A nanobody on the strand surface of a Synechococcus exoribonuclease II

The surface this nanobody covered was built mostly from beta strands, with a loop on one side and a helix on the other. It belonged to exoribonuclease II from an unclassified Synechococcus, and the sequence used may be a single domain of that protein. All structures and effects on binding described here were computed, and none was measured.

Target sequence: MREGLTIAREDQRHWQQVWFERHQSHQWPVDFLRWLRPQDRLGLVRLDELAMDVAAECPAGSLPGDALLLRVDQVDSQCDQLRLLALAR

Starting nanobody, numbered sequentially along the chain: EVQLQASGGGLVQAGGSLRLSCAASRSISSLAQMGWYRQAPGKQRELVASITSSGSTYYPDSVKGRFAISRDNAENTVYLQMNSLKPEDTAVYYCNTLTYRAQDFWGQGTQVTVSS

Computed backbone of the complex, before any changes:
């Protein structure tokens, strides 16, 4: 019964998008970890509430350890849309 | 596990144009960023264009004004329009994506050769 592992990975990605969709108005405290694509203002942030690290647009000049607020800028799980933005606190 | 398929490379004379395509296996509206990189023999891979999910674009000075990145969300495809091509643009071009889980996925390269 190895189908469960494959289904779980696909379901996890979909489940995460549905979770963000249900919490669109929510803001989460996150910690800035590092830049991933500095030219695009994309950094890696730690979202402790979900025990995961995510890419998000971050303020210019963010440094490791900075506290930010993560919000959903756009999400639609049926159209496979997701956009995450981290703001200065 | 995003699969990317790059196409559109070829041989072109200096001053000419090419358009590269990168088809993604899932919706590009859910990816944090798509980008085009190039690598010439003996050189490091370098970014030549990127576009975020919000539509913001970036170009290094070496191609700014000559290259344009765009996306078509309905076709899950990102394009690189390359104009006023120079021999120094000769390279293998790769498309790449960054997911919101901070994973990088790369397409196969497509050769662009600009003859003088």
């Amino acid at each position: 019964m190895r189908e469960g592992l494959t289904i779980a990975r696909e379901d996890q990605r979909h489940w995460q998008q549905v979770w963000f969709e249900r919490h669109q108005s929510h803001q989460w405290p996150v910690d800035f970890l590092r830049w991933l694509r500095p030219q695009d203002r994309l950094g890696l942030v730690r979202l402790d509430e979900l025990a995961m690290d995510v890419a998000a647009e971050c303020p210019a000049g963010s440094l490791p350890g900075d506290a930010l607020l993560l919000r959903v800028d756009q999400v639609d799980s049926q159209c496979d849309q997701l956009r995450l933005l981290a703001l200065a606190r | 596990e995003v699969q990317l398929q790059a196409s559109g490379g070829g041989l072109v004379q200096a001053g000419g144009s090419l358009r590269l395509s990168c088809a993604a296996s899932r919706s590009i509206s859910s990816l944090a960023q798509m980008g085009w990189y190039r690598q010439a023999p003996g050189k490091q891979r370098e970014l030549v264009a990127s576009i975020t999910s919000s539509g913001s674009t970036y170009y290094p000075d070496s191609v700014k004004g000559r290259f344009a990145i765009s996306r078509d969300n309905a076709e899950n495809t990102v394009y690189l329009q390359m104009n006023s091509l120079k021999p120094e643009d000769t390279a293998v071009y790769y498309c790449n994506t960054l997911t919101y889980r901070a994973q990088d996925f790369w397409g196969q390269g497509t050769q662009v050769t600009v003859s003088s």

At the start, the binder's CDR3 lay across the strands, with Leu98 against target Leu36, Arg37 and Leu42, and Tyr100 against Ala55, Leu82, Arg83 and Leu84. CDR1 met target Asp80 and Gln81, while CDR2 reached the loop residues Gln39 and Asp40. Each mutant was compared with the parent sequence, meaning the best design up to that point.

S53E was predicted to bind far worse. Ser53 in the binder's CDR2 had only grazed target Leu82 and Arg83, yet with glutamate no reliable complex emerged. An acid near an arginine might have looked attractive, and the contacts did not explain the result.

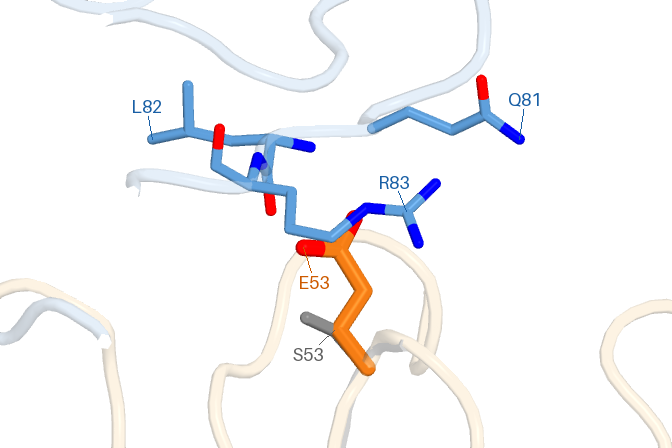
S53E overlaid on the parent's pose near target Gln81, Leu82 and Arg83, with the old side chain gray, the new one orange and target residues blue. Only one of the repeated predictions is pictured each time, with dashes for its possible hydrogen bonds; only those that persist from model to model count as bonds in the text.

S30Y/N96G/D104Y ranked far worse. In the parent, binder Ser30 hydrogen-bonded to the backbone of target Asp80, while Asn96 and Asp104 held target Arg37 through a hydrogen bond and a salt bridge. The mutant had no dependable pose, and the three mutations could not be judged separately.

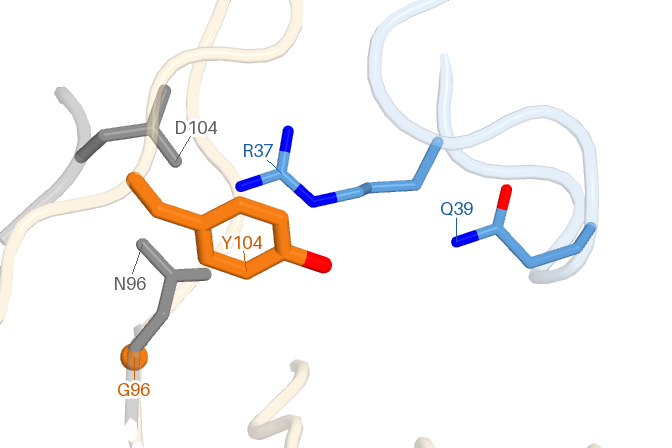
N96G and D104Y overlaid on the parent's pose, with target Arg37 and Gln39.

S30V alone was expected to reduce affinity sharply, and its placement on the target was uncertain. The CDR1 serine had fitted closely against target Asp80 and Gln81. Valine has no hydroxyl and branches next to the backbone, so it may have crowded that close approach.

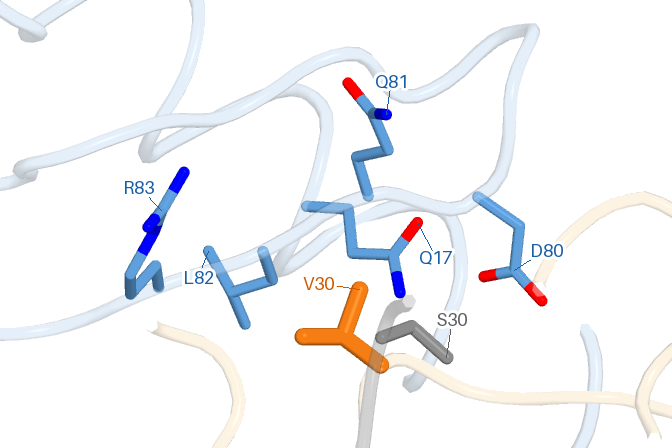
S30V overlaid on the parent's pose among target Gln17, Asp80, Gln81, Leu82 and Arg83.

R101W was computed to be favorable. Arg101 in CDR3 had hydrogen-bonded to Gln16 on the target helix. Tryptophan also bonded to Gln16, and in addition lay against Arg13, Gln16 and Leu82. The gain plausibly came from filling the space between helix and strand while removing a positive charge near Arg13. This mutant became the parent sequence.

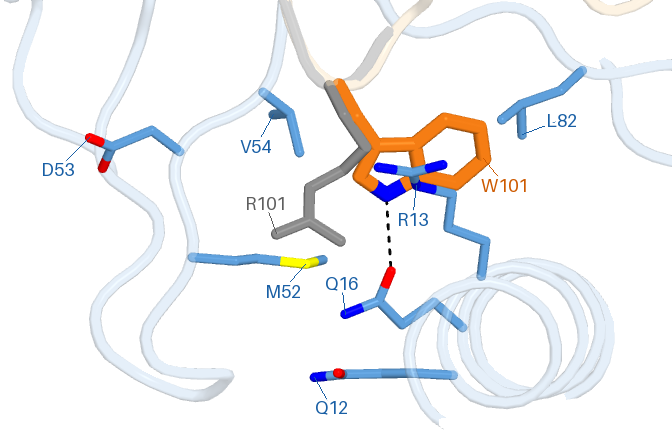
R101W with nearby target residues, including Arg13, Gln16 and Leu82.

Next door, Y100W was expected to enhance affinity. Like tyrosine, tryptophan paired its backbone with target Ala55, hydrogen-bonded to the backbone of Leu82, and rested on Ala55, Leu82, Arg83 and Leu84. Its larger ring also reached Leu42 and Ala56, probably covering this largely nonpolar patch more fully. The parent sequence now carried both tryptophans.

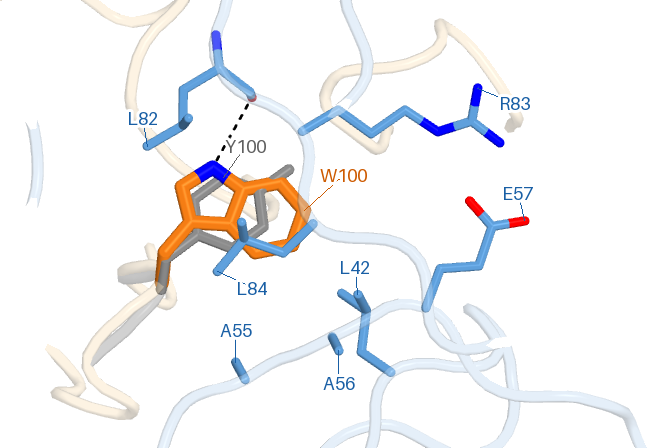
Y100W with target residues including Leu42, Ala55, Ala56, Leu82 and Leu84.

With L98R, the nanobody was predicted to bind far worse and found no convincing pose. Binder Leu98 had nestled against target Leu36, Arg37 and Leu42. A long cation probably suited neither the leucines nor the positive charge of Arg37.

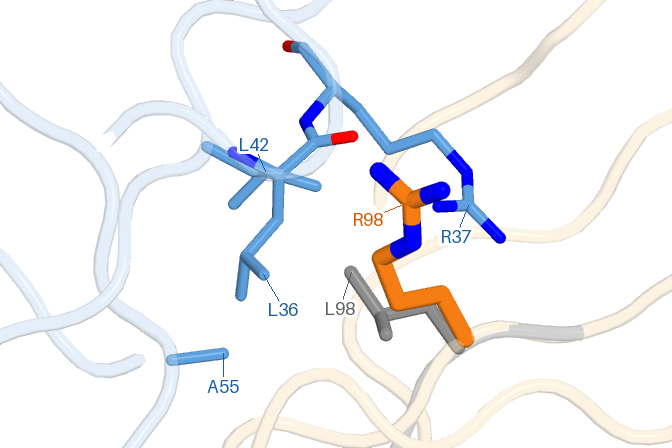
L98R overlaid on the parent's pose beside target Leu36, Arg37, Leu42 and Ala55.

A32R/T97R/T99S was computed to be strongly unfavorable. Binder Ala32 had sat against target Leu42, while Thr97 and Thr99 only brushed Arg37 and Ala55, respectively. No trustworthy complex was obtained. Added bulk and positive charge near Leu42 and Arg37 offered a possible reason, but no mutation was isolated.

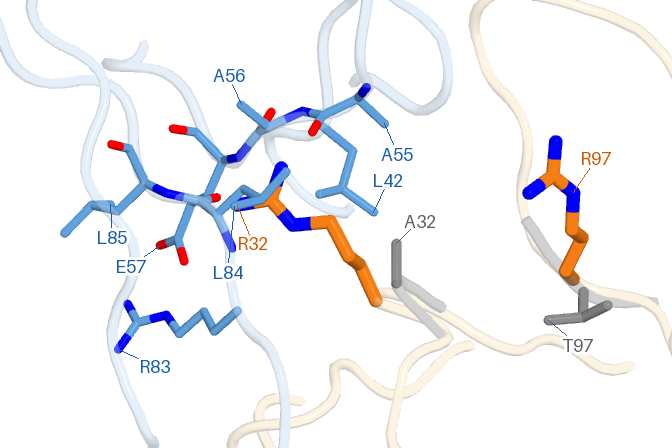
A32R and T97R overlaid on the parent's pose, with target residues including Leu42, Ala55 and Arg83.

S53A ranked about level with the parent sequence and was not kept. Where serine had lightly touched target Leu82 and Arg83, alanine made a hydrogen bond to Gln81 through its backbone. The hydroxyl thus seemed dispensable, and the earlier trouble with glutamate more likely reflected its size or charge.

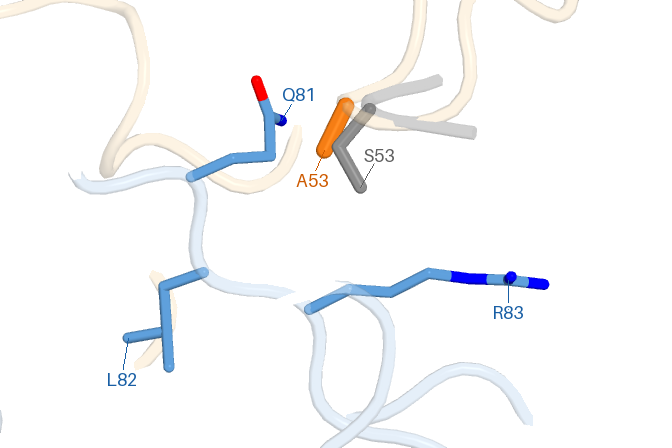
S53A beside target Gln81, Leu82 and Arg83.

Y58F left predicted affinity essentially unchanged, and the parent stayed. Either ring at this CDR2 position leaned on target Gln39, suggesting that the hydroxyl added little. Elsewhere, binder Ser29 lost contact with target Gln81 at no evident cost.

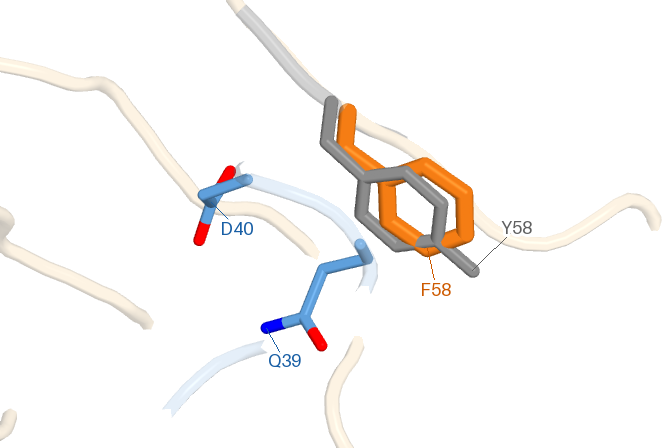
Y58F beside target Gln39 and Asp40.

On its own, D104Y ranked far worse. The salt bridge from CDR3 to target Arg37 gave way to a glancing contact with Leu36 and Arg37. Binder Tyr37 gained a hydrogen bond to Arg37, but binder Gln33 lost its bond to target Asp40 and Leu47 left target Gln39. The acid probably anchored this side of the interface.

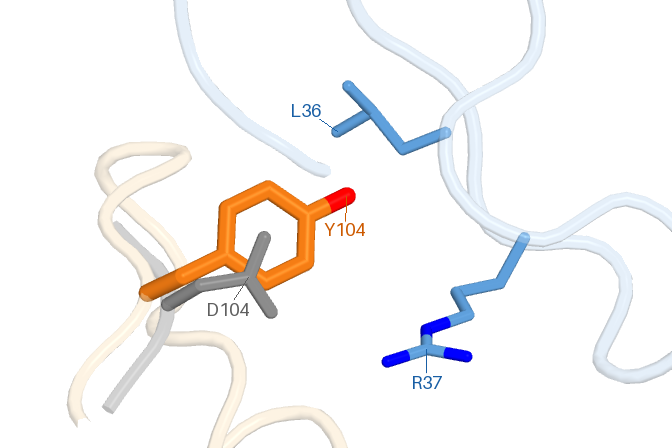
D104Y beside target Leu36 and Arg37.

A102F was predicted to bind much worse. Ala102 in CDR3 had made only faint contact with target Leu36, Leu44 and Ala55, whereas phenylalanine pressed against Leu36, Leu44 and Asp53. The added packing did not explain the loss, though a ring beside Asp53 may have shielded that charge from water.

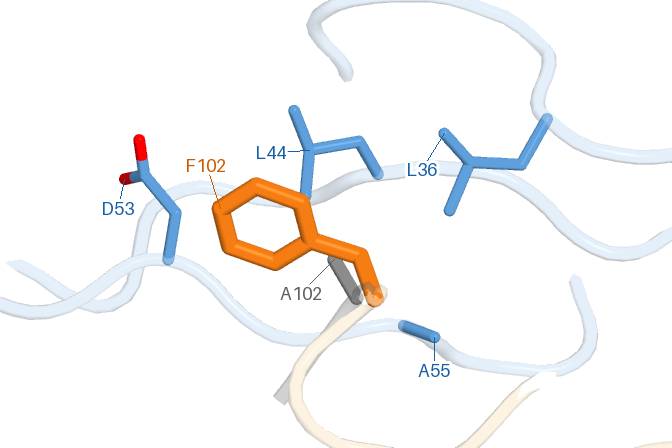
A102F among target Leu36, Leu44, Asp53 and Ala55.

S30G/W100Y/W101G was expected to reduce affinity greatly. Binder Ser30 had only skimmed target Gln17 and Leu82 in this parent, and glycine made a backbone bond to Asp80. However, Tyr100 no longer reached target Leu42 or Ala56, and Gly101 gave up the contacts with Arg13, Gln16 and Leu82. Losing both tryptophans was the likeliest cause, given their earlier individual gains.

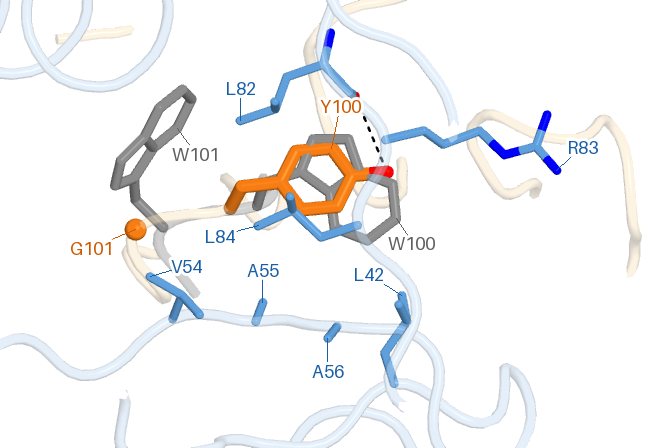
W100Y and W101G with target residues including Leu42, Ala55, Ala56 and Leu82.

S54Q was computed to be roughly neutral and was not carried forward. Serine and glutamine at this CDR2 position both rested on target Arg83, so the longer side chain apparently found nothing more to use.

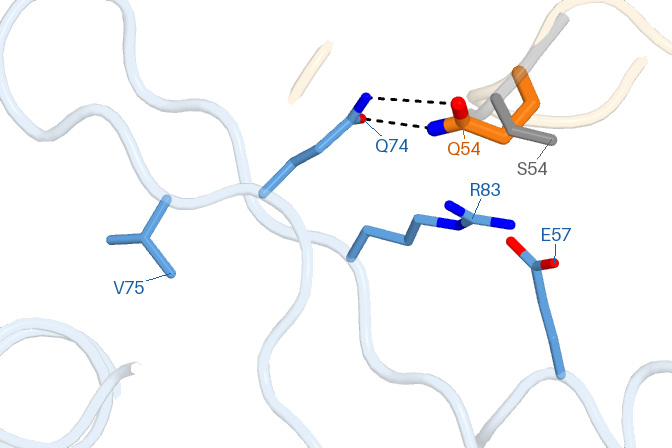
S54Q near target Glu57, Gln74, Val75 and Arg83.

Q33R ranked worse. Gln33 in CDR1 had touched target Arg37 and Leu42 and hydrogen-bonded to Asp40. Arginine formed a salt bridge with Asp40 but also put a positive charge beside Arg37, which lost its contacts with binder Asn96 and Leu98. Disturbing Arg37 seemed to cost more than the new bridge returned.

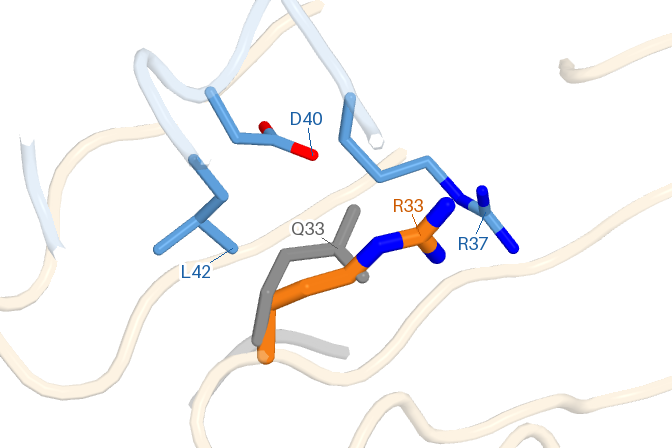
Q33R among target Arg37, Asp40 and Leu42.

S29F was computed to be highly unfavorable. Ser29 in CDR1 had rested on target Gln81, but phenylalanine made no lasting contact, and the nanobody shifted on the target. The rigid ring may not have fitted there.

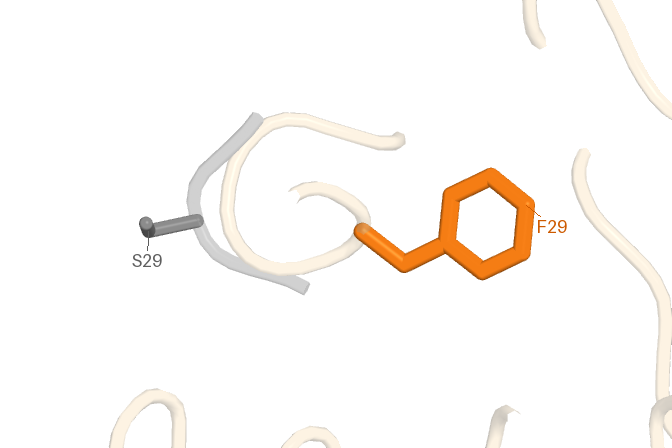
S29F with the old binder overlaid on the new pose, where no target residue was close enough to draw.

S29H/T99I/D104Y was predicted to bind far worse, with no reliable pose. It replaced the binder residues that touched target Gln81, brushed Ala55 and formed the salt bridge to Arg37. Because D104Y had been strongly unfavorable alone, the result said little about histidine or isoleucine.

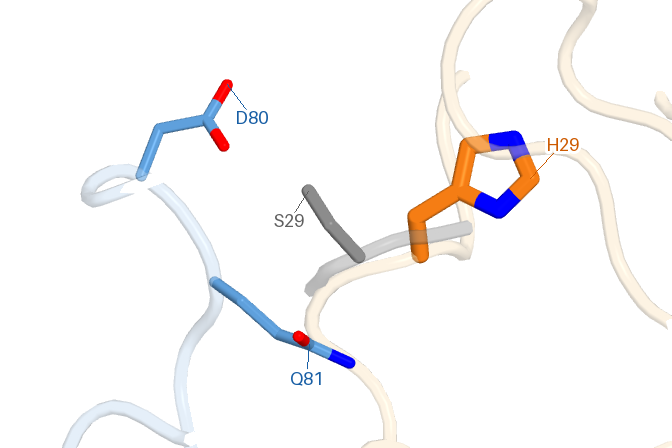
S29H overlaid on the parent's pose beside target Asp80 and Gln81.

S29L/T52A/L98V ranked better and became the parent sequence. Binder Leu29 kept the contact with target Gln81 and added a backbone hydrogen bond to Leu82. Ala52 rested on Asp40 as threonine had, and Val98 stayed against Arg37 and Leu42 but no longer reached Leu36. Binder Ser27 gained a hydrogen bond to the backbone of target Asp80, and binder Tyr37 gained one to Arg37. Binder Gln33 left Leu42 and traded its bond to Asp40 for packing. Better seating of CDR1 may have helped, but no single mutation could be credited.

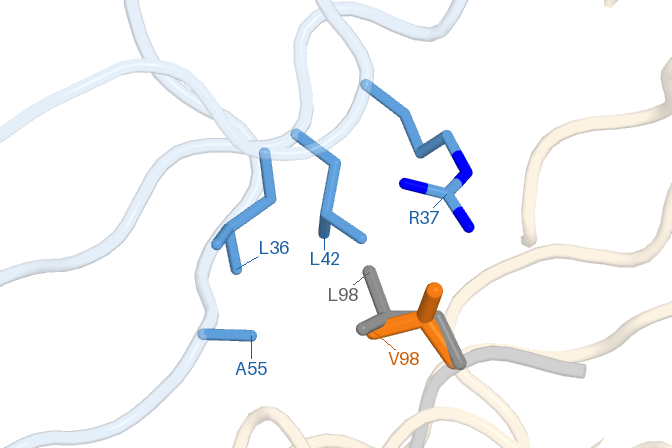
L98V beside target Leu36, Arg37, Leu42 and Ala55.

The best design overall therefore carried S29L/T52A/L98V/Y100W/W101 as its changed positions, the last arising from R101W. It was predicted to bind far better than the starting nanobody, with a confidently modelled interface.

Final sequence: EVQLQASGGGLVQAGGSLRLSCAASRSILSLAQMGWYRQAPGKQRELVASIASSGSTYYPDSVKGRFAISRDNAENTVYLQMNSLKPEDTAVYYCNTVTWWAQDFWGQGTQVTVSS

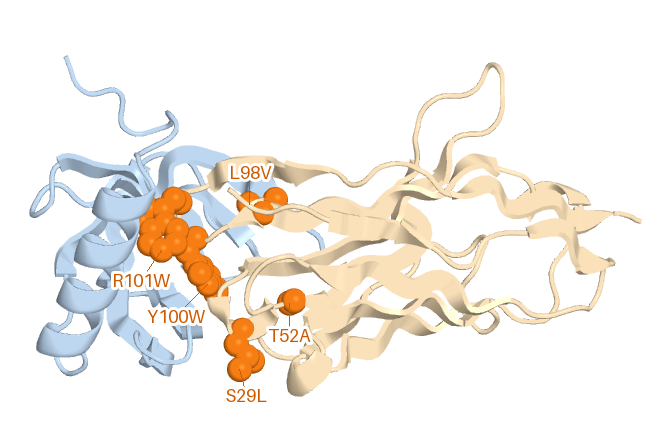
The final complex, with the target pale blue, the binder pale orange and side chains that differ from the start as orange spheres.

For this target, the predictions favored large aromatics at two CDR3 positions: Trp100 on the patch formed by target Leu42, Ala55, Ala56, Leu82 and Leu84, and Trp101 against Arg13, Gln16 and Leu82. Around target Arg37, they favored an acid at binder position 104, an aliphatic residue at 98 and neutral glutamine at 33, with Asn96 and Tyr37 supplying hydrogen bonds in the final model. Along target Asp80 to Leu82, the favored CDR1 made backbone hydrogen bonds, with serine at 30 and serine or leucine at 29. Binder positions 53, 54 and 58 tolerated modest changes without gain. The predictions argued against arginine near target Arg37, loss of the Asp104 salt bridge, glutamate at 53, valine at 30 and phenylalanine at 29 or 102.